The target is the PhnB protein from Alphaproteobacteria.

Target sequence: MTDITQAQADPQTIKGVIPYLDMGGKALEAAAFYEKAFDAKMVGHVPGQSAGRVAHCQIEINGGTLMMTDHRDVPAEREGFHLQIVAADAQARWDRAVEAGCEVVMPFEIQFWGDRWGLIRDPFGVQWAFNEAAACGE

Starting minibinder sequence: SAENERRIAEAVAAKDALIEAVRADASEAELRRLMQRVKRAFRRVKGKTLLKWMFQGNLVGEFARFPELREVYRELNRE

A model of the two together, with the target as the first chain:
């Protein structure tokens, strides 16, 4: 039976390009950290066979979706990408993330191109850029 | 327009030249000169949004990869 609530949530909530990360056994730990650091909300969770491991989970951050799994014991290599948070209140979000334990890679400050921008690395090796390019303009 | 396309091409060339100089351990004076080239090229471009994304992803990202270069970038940025 197709649940109308379940069907409506899936198609309308999950659109666009969605990162799917192998967390190497730390997906639940990461989800809890992202709730603290980014005000993330858990929106779906499928437990793995071992306690504390996750077959699949989904969180929302800043209106986007991030998916994680502990399916494989893959080393946490985060080469070749970073994720971005673009928000009018980027300073407050930056401060929260740093207080939660993210490492500052490039400080959040005005760049030569006019926008406030910074880069952090979270405890799981994922890098996040913060950009104050407001939703309502410059 | 063809003029703006040339301006964009110069912004890309300026960014690439600075990255090359960083990788070649160029003097601080040379890095400063090349950063000014980047800033001048950026000011001349009409429609700056894509270049802003390029700078954070390409240029700043390259400096950020190496801890010893992060403060160098900050100094160049402030000028």
């Amino acid at each position: 039976m197709t649940d109308i609530t379940q069907a409506q949530a899936d198609p309308q909530t999950i659109k666009g390009v969605i990162p799917y990360l192998d967390m190497g056994g730390k997906a639940l730990e990461a989800a809890a950290f992202y709730e603290k650091a980014f005000d993330a909300k858990m929106v779906g969770h499928v437990p793995g066979q071992s306690a504390g491991r996750v077959a699949h989970c989904q969180i929302e951050i800043n209106g986007g979706t991030l998916m994680m799994t502990d399916h494989r014991d893959v080393p946490a290599e985060r080469e070749g990408f970073h994720l971005q948070i673009v928000a009018a209140d980027a300073q407050a979000r930056w401060d929260r993330a740093v207080e939660a334990g993210c490492e500052v890679v490039m400080p959040f400050e005005i760049q030569f191109w006019g926008d406030r921008w910074g880069l952090i690395r979270d405890p799981f090796g994922v890098q996040w850029a913060f950009n104050e390019a407001a939703a309502c303009g410059e | 327009s063809a003029e703006n396309e040339r301006r964009i091409a110069e912004a890309v060339a300026a960014k690439d030249a600075l990255i090359e100089a960083v990788r070649a351990d160029a003097s601080e004076a040379e890095l400063r000169r090349l950063m000014q080239r980047v800033k001048r090229a950026f000011r001349r471009v009409k429609g700056k949004t894509l270049l802003k994304w390029m700078f954070q992803g390409n240029l700043v990202g390259e400096f950020a990869r190496f801890p010893e270069l992060r403060e160098v970038y900050r100094e160049l940025n402030r000028e």

All structures and outcomes below were predicted by computer, and none has been tested experimentally.

## Candidate 1: N77Y

Asn77, on the binder's fourth helix, touched the target's Gln111 and hydrogen-bonded to the backbone of its Ile110 and Phe112. N77Y was predicted to destabilize the complex severely, leaving no reliable binding position. A bulky tyrosine probably could not reproduce the small amide's close backbone bonds.

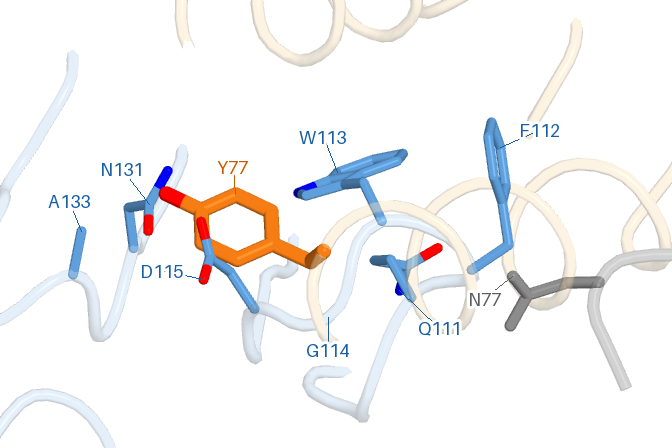
N77Y overlaid on the earlier pose near target Gln111, Phe112 and Trp113, with the old side chain gray, the new one orange and target residues blue. Each close-up shows one of several predicted models, with close polar atoms joined by dashes; some don't hold up in repeat predictions, and the text doesn't count them.

## Candidate 2: K52S/L59Y

On binder helix 3, Lys52 lay against target Trp113 and formed a salt bridge with Asp115, while Leu59 touched target Phe112. The calculation strongly disfavored K52S/L59Y and could not place the binder with confidence. Either the lost charge or the added bulk could have been responsible.

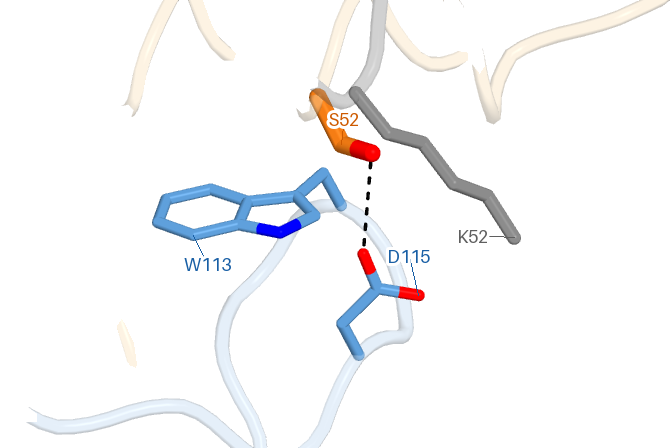
K52S with target Trp113 and Asp115.

## Candidate 3: L59M/V60F

This pair replaced binder Leu59, beside target Phe112, and binder Val60, nestled among target Met106, Trp113 and Trp117. It was heavily disfavored, and the binding arrangement became uncertain. Phenylalanine may have overfilled a space suited to valine, though neither substitution was tested alone.

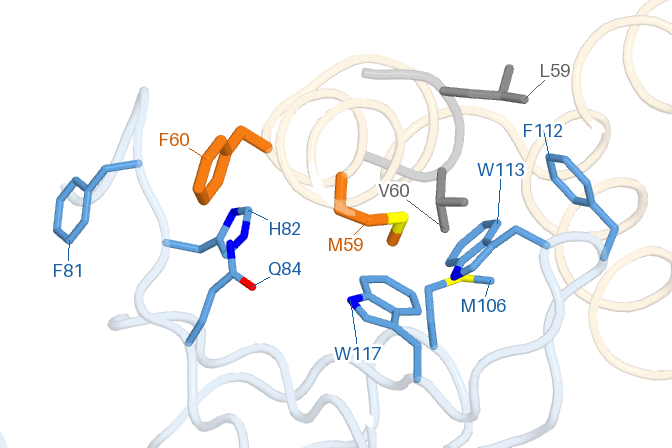
L59M/V60F overlaid on the earlier pose, with target Met106, Phe112, Trp113 and Trp117.

## Candidate 4: A29E/K52R/G57L/R74N

Binder Ala29, on helix 2, and Gly57, on helix 3, had no consistent target contacts. Lys52 met target Trp113 and Asp115, and Arg74, on helix 4, touched target Pro107 and paired with Glu109. Together, the substitutions were predicted to stabilize the complex, and this became the current lead.

Leu57 now reached target Phe81 and His82, Arg52 kept the Asp115 salt bridge, and Glu29 stayed off the interface. Asn74 still touched Pro107, while binder Arg78 took over the bridge to Glu109. Binder Tyr73 also gained contact with target Phe112, and Asn77 a hydrogen bond to target Gln111. Leucine's added nonpolar contact is a plausible contributor, but its effect was not isolated.

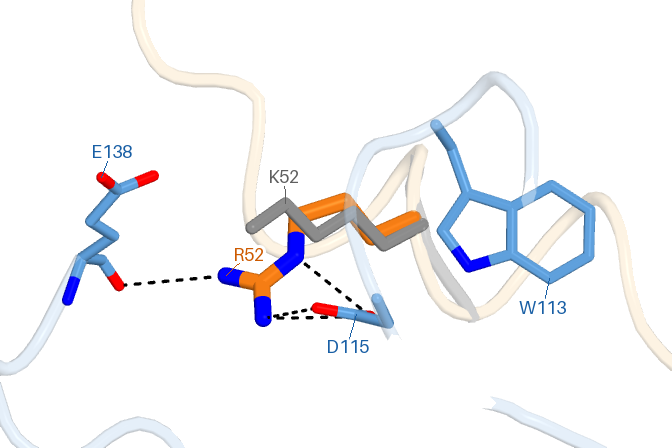
K52R with target Trp113, Asp115 and Glu138.

## Candidate 5: F42A/T49M/R70F/R78S

Binder Phe42, on helix 2, rested against target Trp113, and loop residue Thr49 had no regular partner. On helix 4, Arg70 touched target Val105 and Met106 near the like-charged Arg121, and Arg78 paired with target Glu109. The calculation sharply disfavored the combination and found no dependable pose. Removing both an aromatic contact and a salt bridge may have outweighed any relief from charge repulsion.

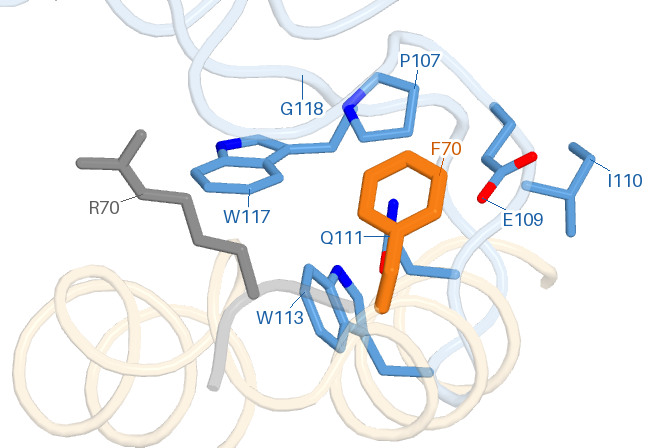
R70F overlaid on the earlier pose, with target Pro107, Glu109, Gln111 and Trp117.

## Candidate 6: R44K

Arg44, on binder helix 2, made no lasting contact with the target, and R44K preserved its charge. The substitution was predicted to destabilize the complex. Lysine made no lasting contact either, so the interface does not explain the result.

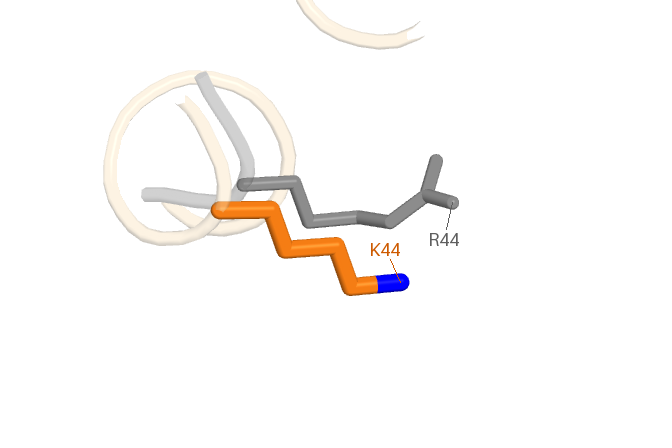
R44K, with no target residue close enough to draw.

## Candidate 7: F66R

Phe66 sat in the loop between binder helices 3 and 4, without a steady target partner. The calculation favored F66R, and it was carried forward in the current lead. Arg66 also stayed off the interface, so the contacts leave the gain unexplained.

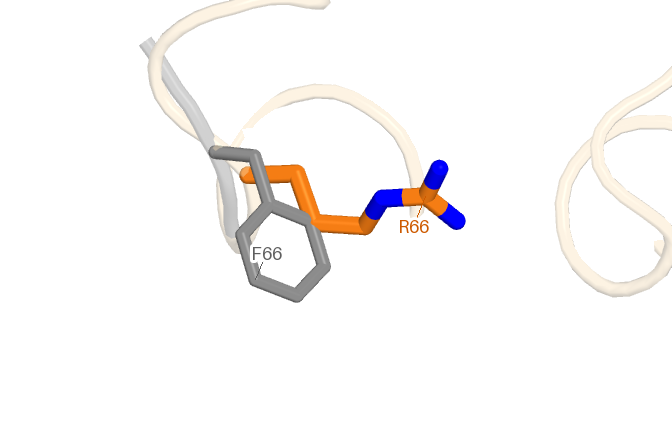
F66R, with no target residue within drawing range.

## Candidate 8: V60W/Y73M/N77V/R78Y

Binder Val60 sat among target Met106, Trp113 and Trp117. On helix 4, Tyr73 and Asn77 hydrogen-bonded to target Gln111, Asn77 also held the target backbone, and Arg78 paired with target Glu109. Replacing them was predicted to destabilize the complex greatly. No trustworthy pose emerged, perhaps because helix 4 lost polar anchors while tryptophan crowded position 60.

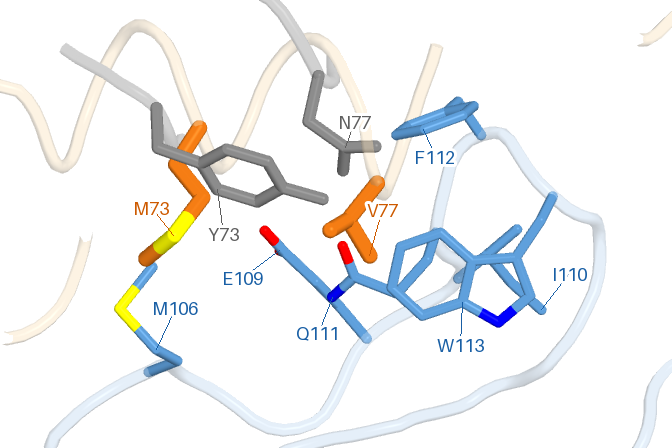
Y73M/N77V overlaid on the earlier pose, with target Met106, Ile110, Gln111 and Phe112.

## Candidate 9: V38W/F42K/Q56H/V60M

These binder positions all faced the target's aromatic rings: Val38 touched Phe112, Phe42 touched Trp113, and Gln56 and Val60 met Trp113 and Trp117. Gln56 also hydrogen-bonded to target Trp117 and Asn131. The candidate was strongly disfavored, and its placement was unreliable. Changing size and charge around these rings likely spoiled the fit.

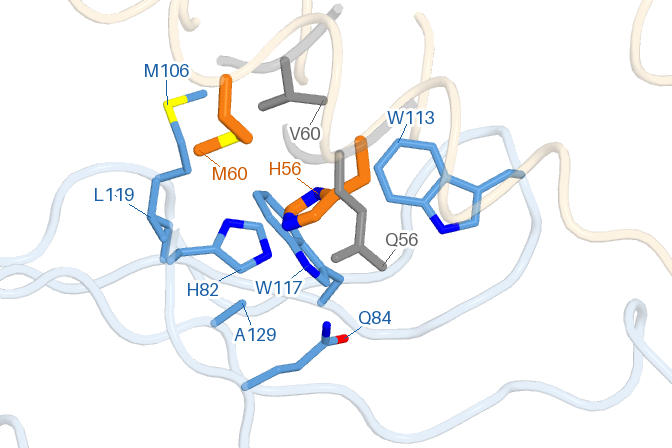
Q56H/V60M overlaid on the earlier pose, with target Gln84, Met106, Trp113 and Trp117.

## Candidate 10: F55W/Q56L

On binder helix 3, Phe55 lay against target Phe112 and Trp113, while Gln56 hydrogen-bonded to target Trp117 and Asn131. A large destabilization was predicted for F55W/Q56L. Both new side chains kept their predecessors' aromatic neighbors, but leucine could not form the hydrogen bonds. That loss is a likely cause, though the larger ring at 55 may have contributed.

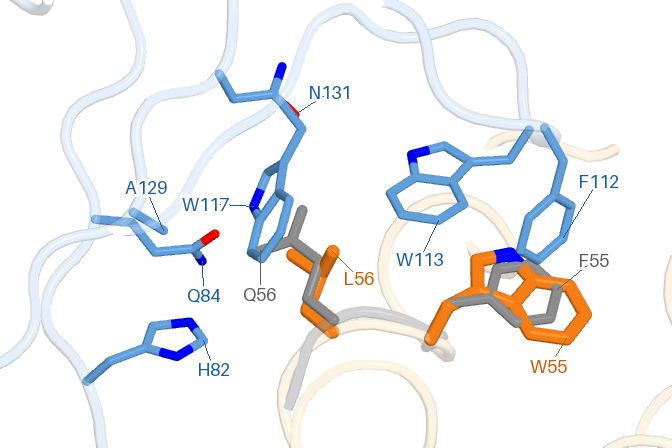
F55W/Q56L with target Phe112, Trp113, Trp117 and Asn131.

## Candidate 11: R78N

R78N replaced the binder arginine that formed a salt bridge with target Glu109. The calculation disfavored it. The shorter, neutral asparagine only grazed Glu109, and binder Arg52 and Tyr73 lost their packing against target Trp113 and Phe112, respectively. This suggests that a positive partner for Glu109 was useful.

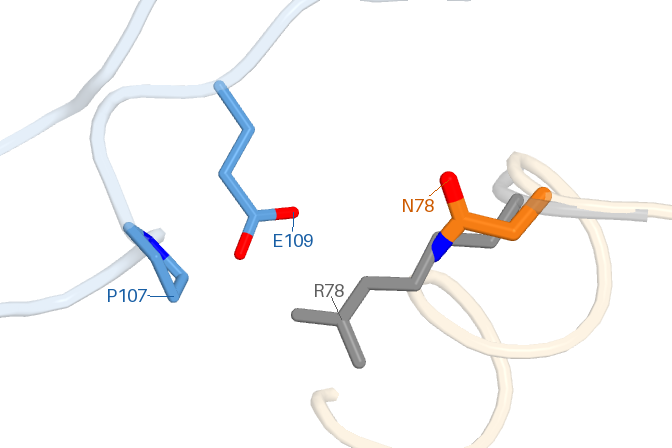
R78N with target Pro107 and Glu109.

## Candidate 12: Q56F/Y73L

Binder Gln56 hydrogen-bonded to target Trp117 and Asn131, while Tyr73 touched target Met106 and Phe112 and bonded to Gln111. Q56F/Y73L was predicted to destabilize the complex severely, with no convincing docked arrangement. Neither new side chain can form those hydrogen bonds, which may explain the result.

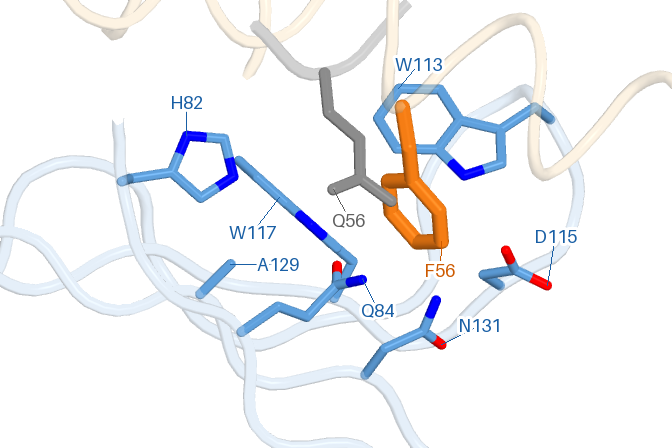
Q56F with target His82, Gln84, Trp113, Trp117 and Asn131.

## Candidate 13: A11L/M35F

Binder Ala11, on helix 1, had no persistent target contact, and Met35, on helix 2, touched target Phe112. A11L/M35F was favored by the calculation and became the current lead.

Phe35 kept the contact with Phe112, while Leu11 remained off the interface. Binder Gln56 gained a hydrogen bond to target His82, although it and Arg52 lost packing against target Trp113, as Tyr73 did against Phe112. An aromatic partner may suit Phe112 better than flexible methionine, but a contribution from Leu11 cannot be excluded.

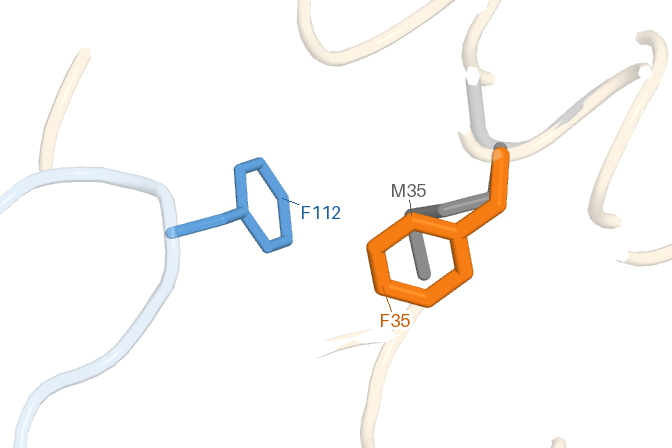
M35F with target Phe112.

## Candidate 14: N74R

Binder Asn74 touched target Pro107, and N74R restored the starting residue. Predicted stability was essentially unchanged, so the current lead kept asparagine. Arg74 retained the proline contact and added a salt bridge to target Glu109, possibly redundant because binder Arg78 already supplied one.

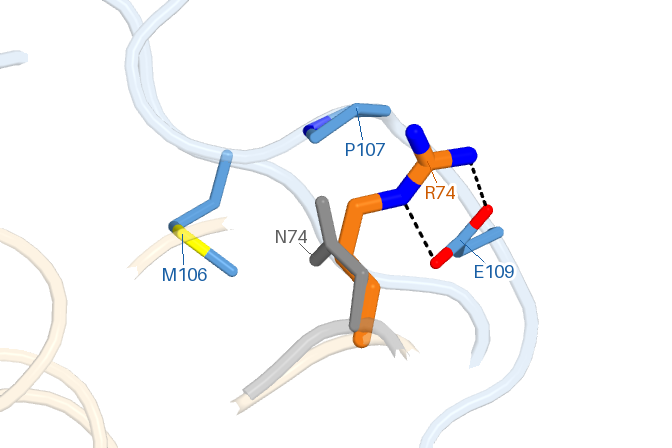
N74R with target Met106, Pro107 and Glu109.

## Candidate 15: Q56Y

In the current lead, Gln56 hydrogen-bonded to target His82, Gln84 and Trp117. The calculation strongly disfavored Q56Y. Tyrosine made extensive contact, but its hydrogen bonds went to target Trp113, Asp115 and Asn131 instead. Binder Arg52 lost its backbone hydrogen bond with Trp113, and binder Trp53 and Leu57 lost contact with target Asn131 and Phe81, respectively. The site seems to need glutamine's particular size and bonding geometry.

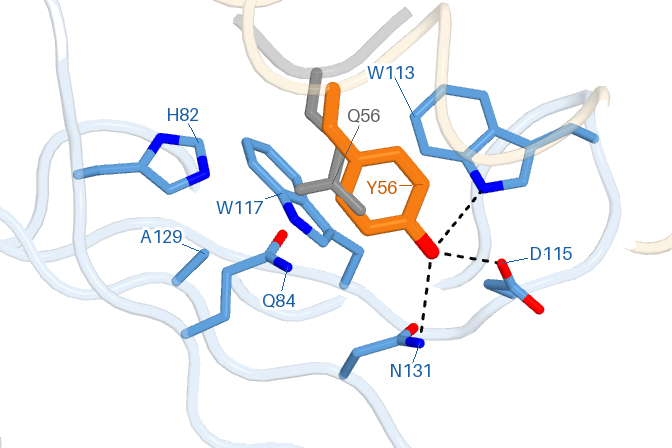
Q56Y with target His82, Gln84, Trp113, Asp115, Trp117 and Asn131.

## Candidate 16: R52V/F55Y

Binder Arg52 paired with target Asp115, touched Cys136 and made a backbone hydrogen bond with Trp113. Phe55 lay against target Phe112 and Trp113. R52V/F55Y was predicted to destabilize the complex substantially. Tyr55 kept the ring contacts and Val52 the backbone bond, but the salt bridge vanished, along with binder Gln56's bonds to target His82 and Gln84. These polar losses probably mattered, whichever substitution was more costly.

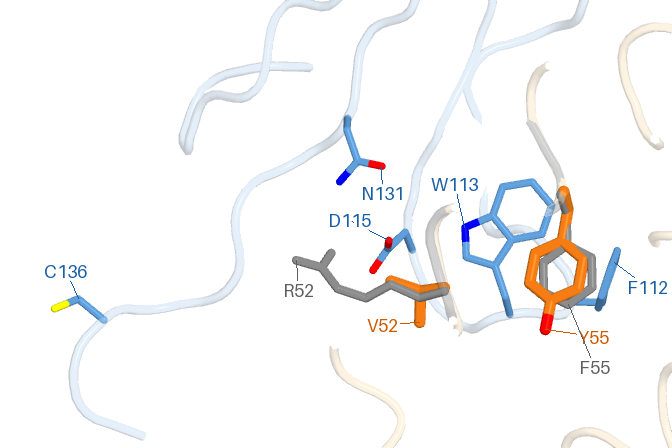
R52V/F55Y with target Phe112, Trp113, Asp115 and Cys136.

## Candidate 17: Y73L

Binder Tyr73 rested on target Met106 and hydrogen-bonded to Gln111. Y73L alone was heavily disfavored by the calculation. Leucine still touched Met106 but lost the hydrogen bond, and binder Arg52, Leu57 and Arg70 also shed contacts. Tyrosine's reach and hydroxyl group may help seat the whole binder.

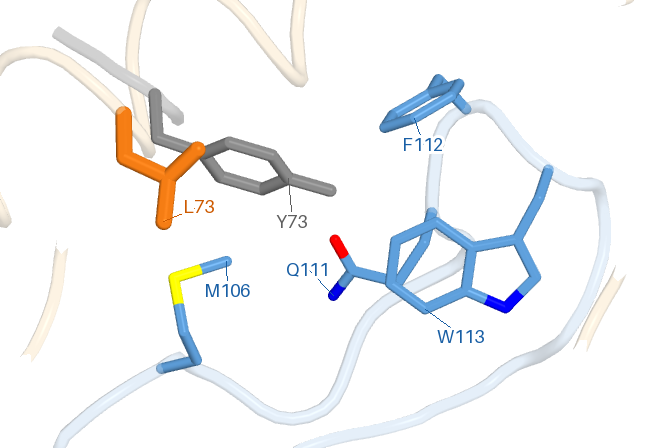
Y73L with target Met106, Gln111, Phe112 and Trp113.

## Candidate 18: R52I/L57I/L59F/N77E

Binder Arg52 paired with target Asp115, Leu57 touched target Phe81 and His82, Leu59 met target Phe112, and Asn77 bonded to the target backbone. The calculation strongly disfavored these substitutions and left the binder's position unresolved. Losing the salt bridge and asparagine's hydrogen-bond donor could account for this, as could the reshaped nonpolar contacts.

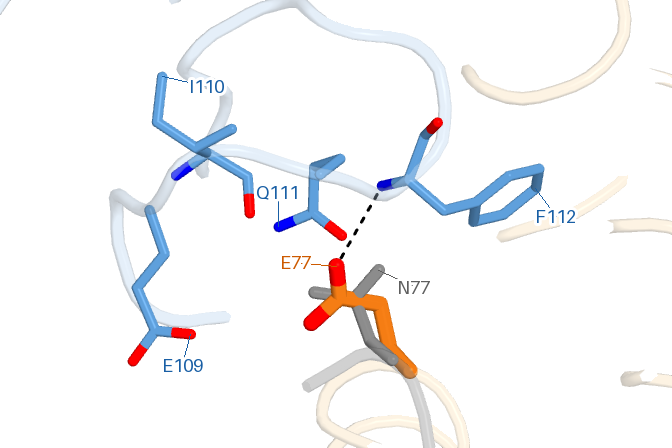
N77E with target Glu109, Ile110, Gln111 and Phe112.

## Candidate 19: R52W/R65F

On binder helix 3, Arg52 engaged target Trp113, Asp115 and Cys136, whereas Arg65 had no regular target contact. R52W/R65F was predicted to destabilize the complex greatly. Trp52 touched Asp115 without pairing with its charge, and binder Gln56 traded its bond to target His82 for one to Asn131. The missing salt bridge is again a likely factor, although R65F was not tested separately.

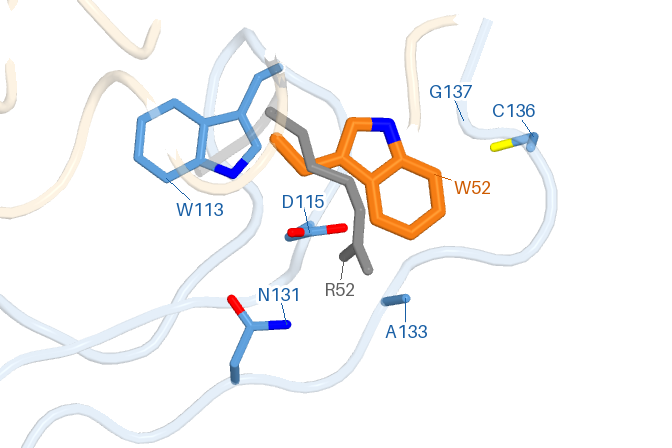
R52W with target Trp113, Asp115, Asn131 and Cys136.

## The final design and what PhnB wants

Candidate 13 was the best overall, strongly favored by the calculation over the starting design. It carried A11L/A29E/M35F/K52R/G57L/F66R/R74N.

Final sequence: SAENERRIAELVAAKDALIEAVRADASEEELRRLFQRVKRAFRRVKGKTLLRWMFQLNLVGEFARRPELREVYNELNRE

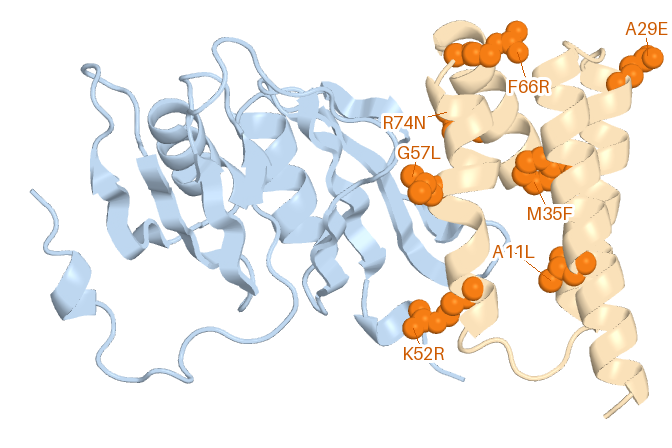
The whole final complex, with the target pale blue, the binder pale orange and side chains that differ from the start as orange spheres.

The predictions favor a fitted, largely nonpolar surface around the target's Phe112, Trp113, Trp117 and Met106. Binder Phe35, Val38, Phe42, Phe55, Leu59 and a compact Val60 supplied it, with Trp53 reaching target Val86 and Asn131, and Leu57 reaching target Phe81 and His82.

They also favor precisely placed polar groups on the binder: glutamine at 56 for target His82, Gln84 and Trp117, tyrosine at 73 for target Gln111, and asparagine at 77 for the backbone of target Ile110 and Phe112. This evidence is the clearest, since a single substitution at each position was strongly disfavored. Positive charge is preferred at 78, facing target Glu109, and probably at 52, facing target Asp115. Another arginine near Glu109 brought no predicted gain.

The predictions argue against trading these polar residues for hydrophobic or aromatic ones, even when contact increases. They also caution against enlarging positions 55, 59 and 60, though those changes were only tried alongside others.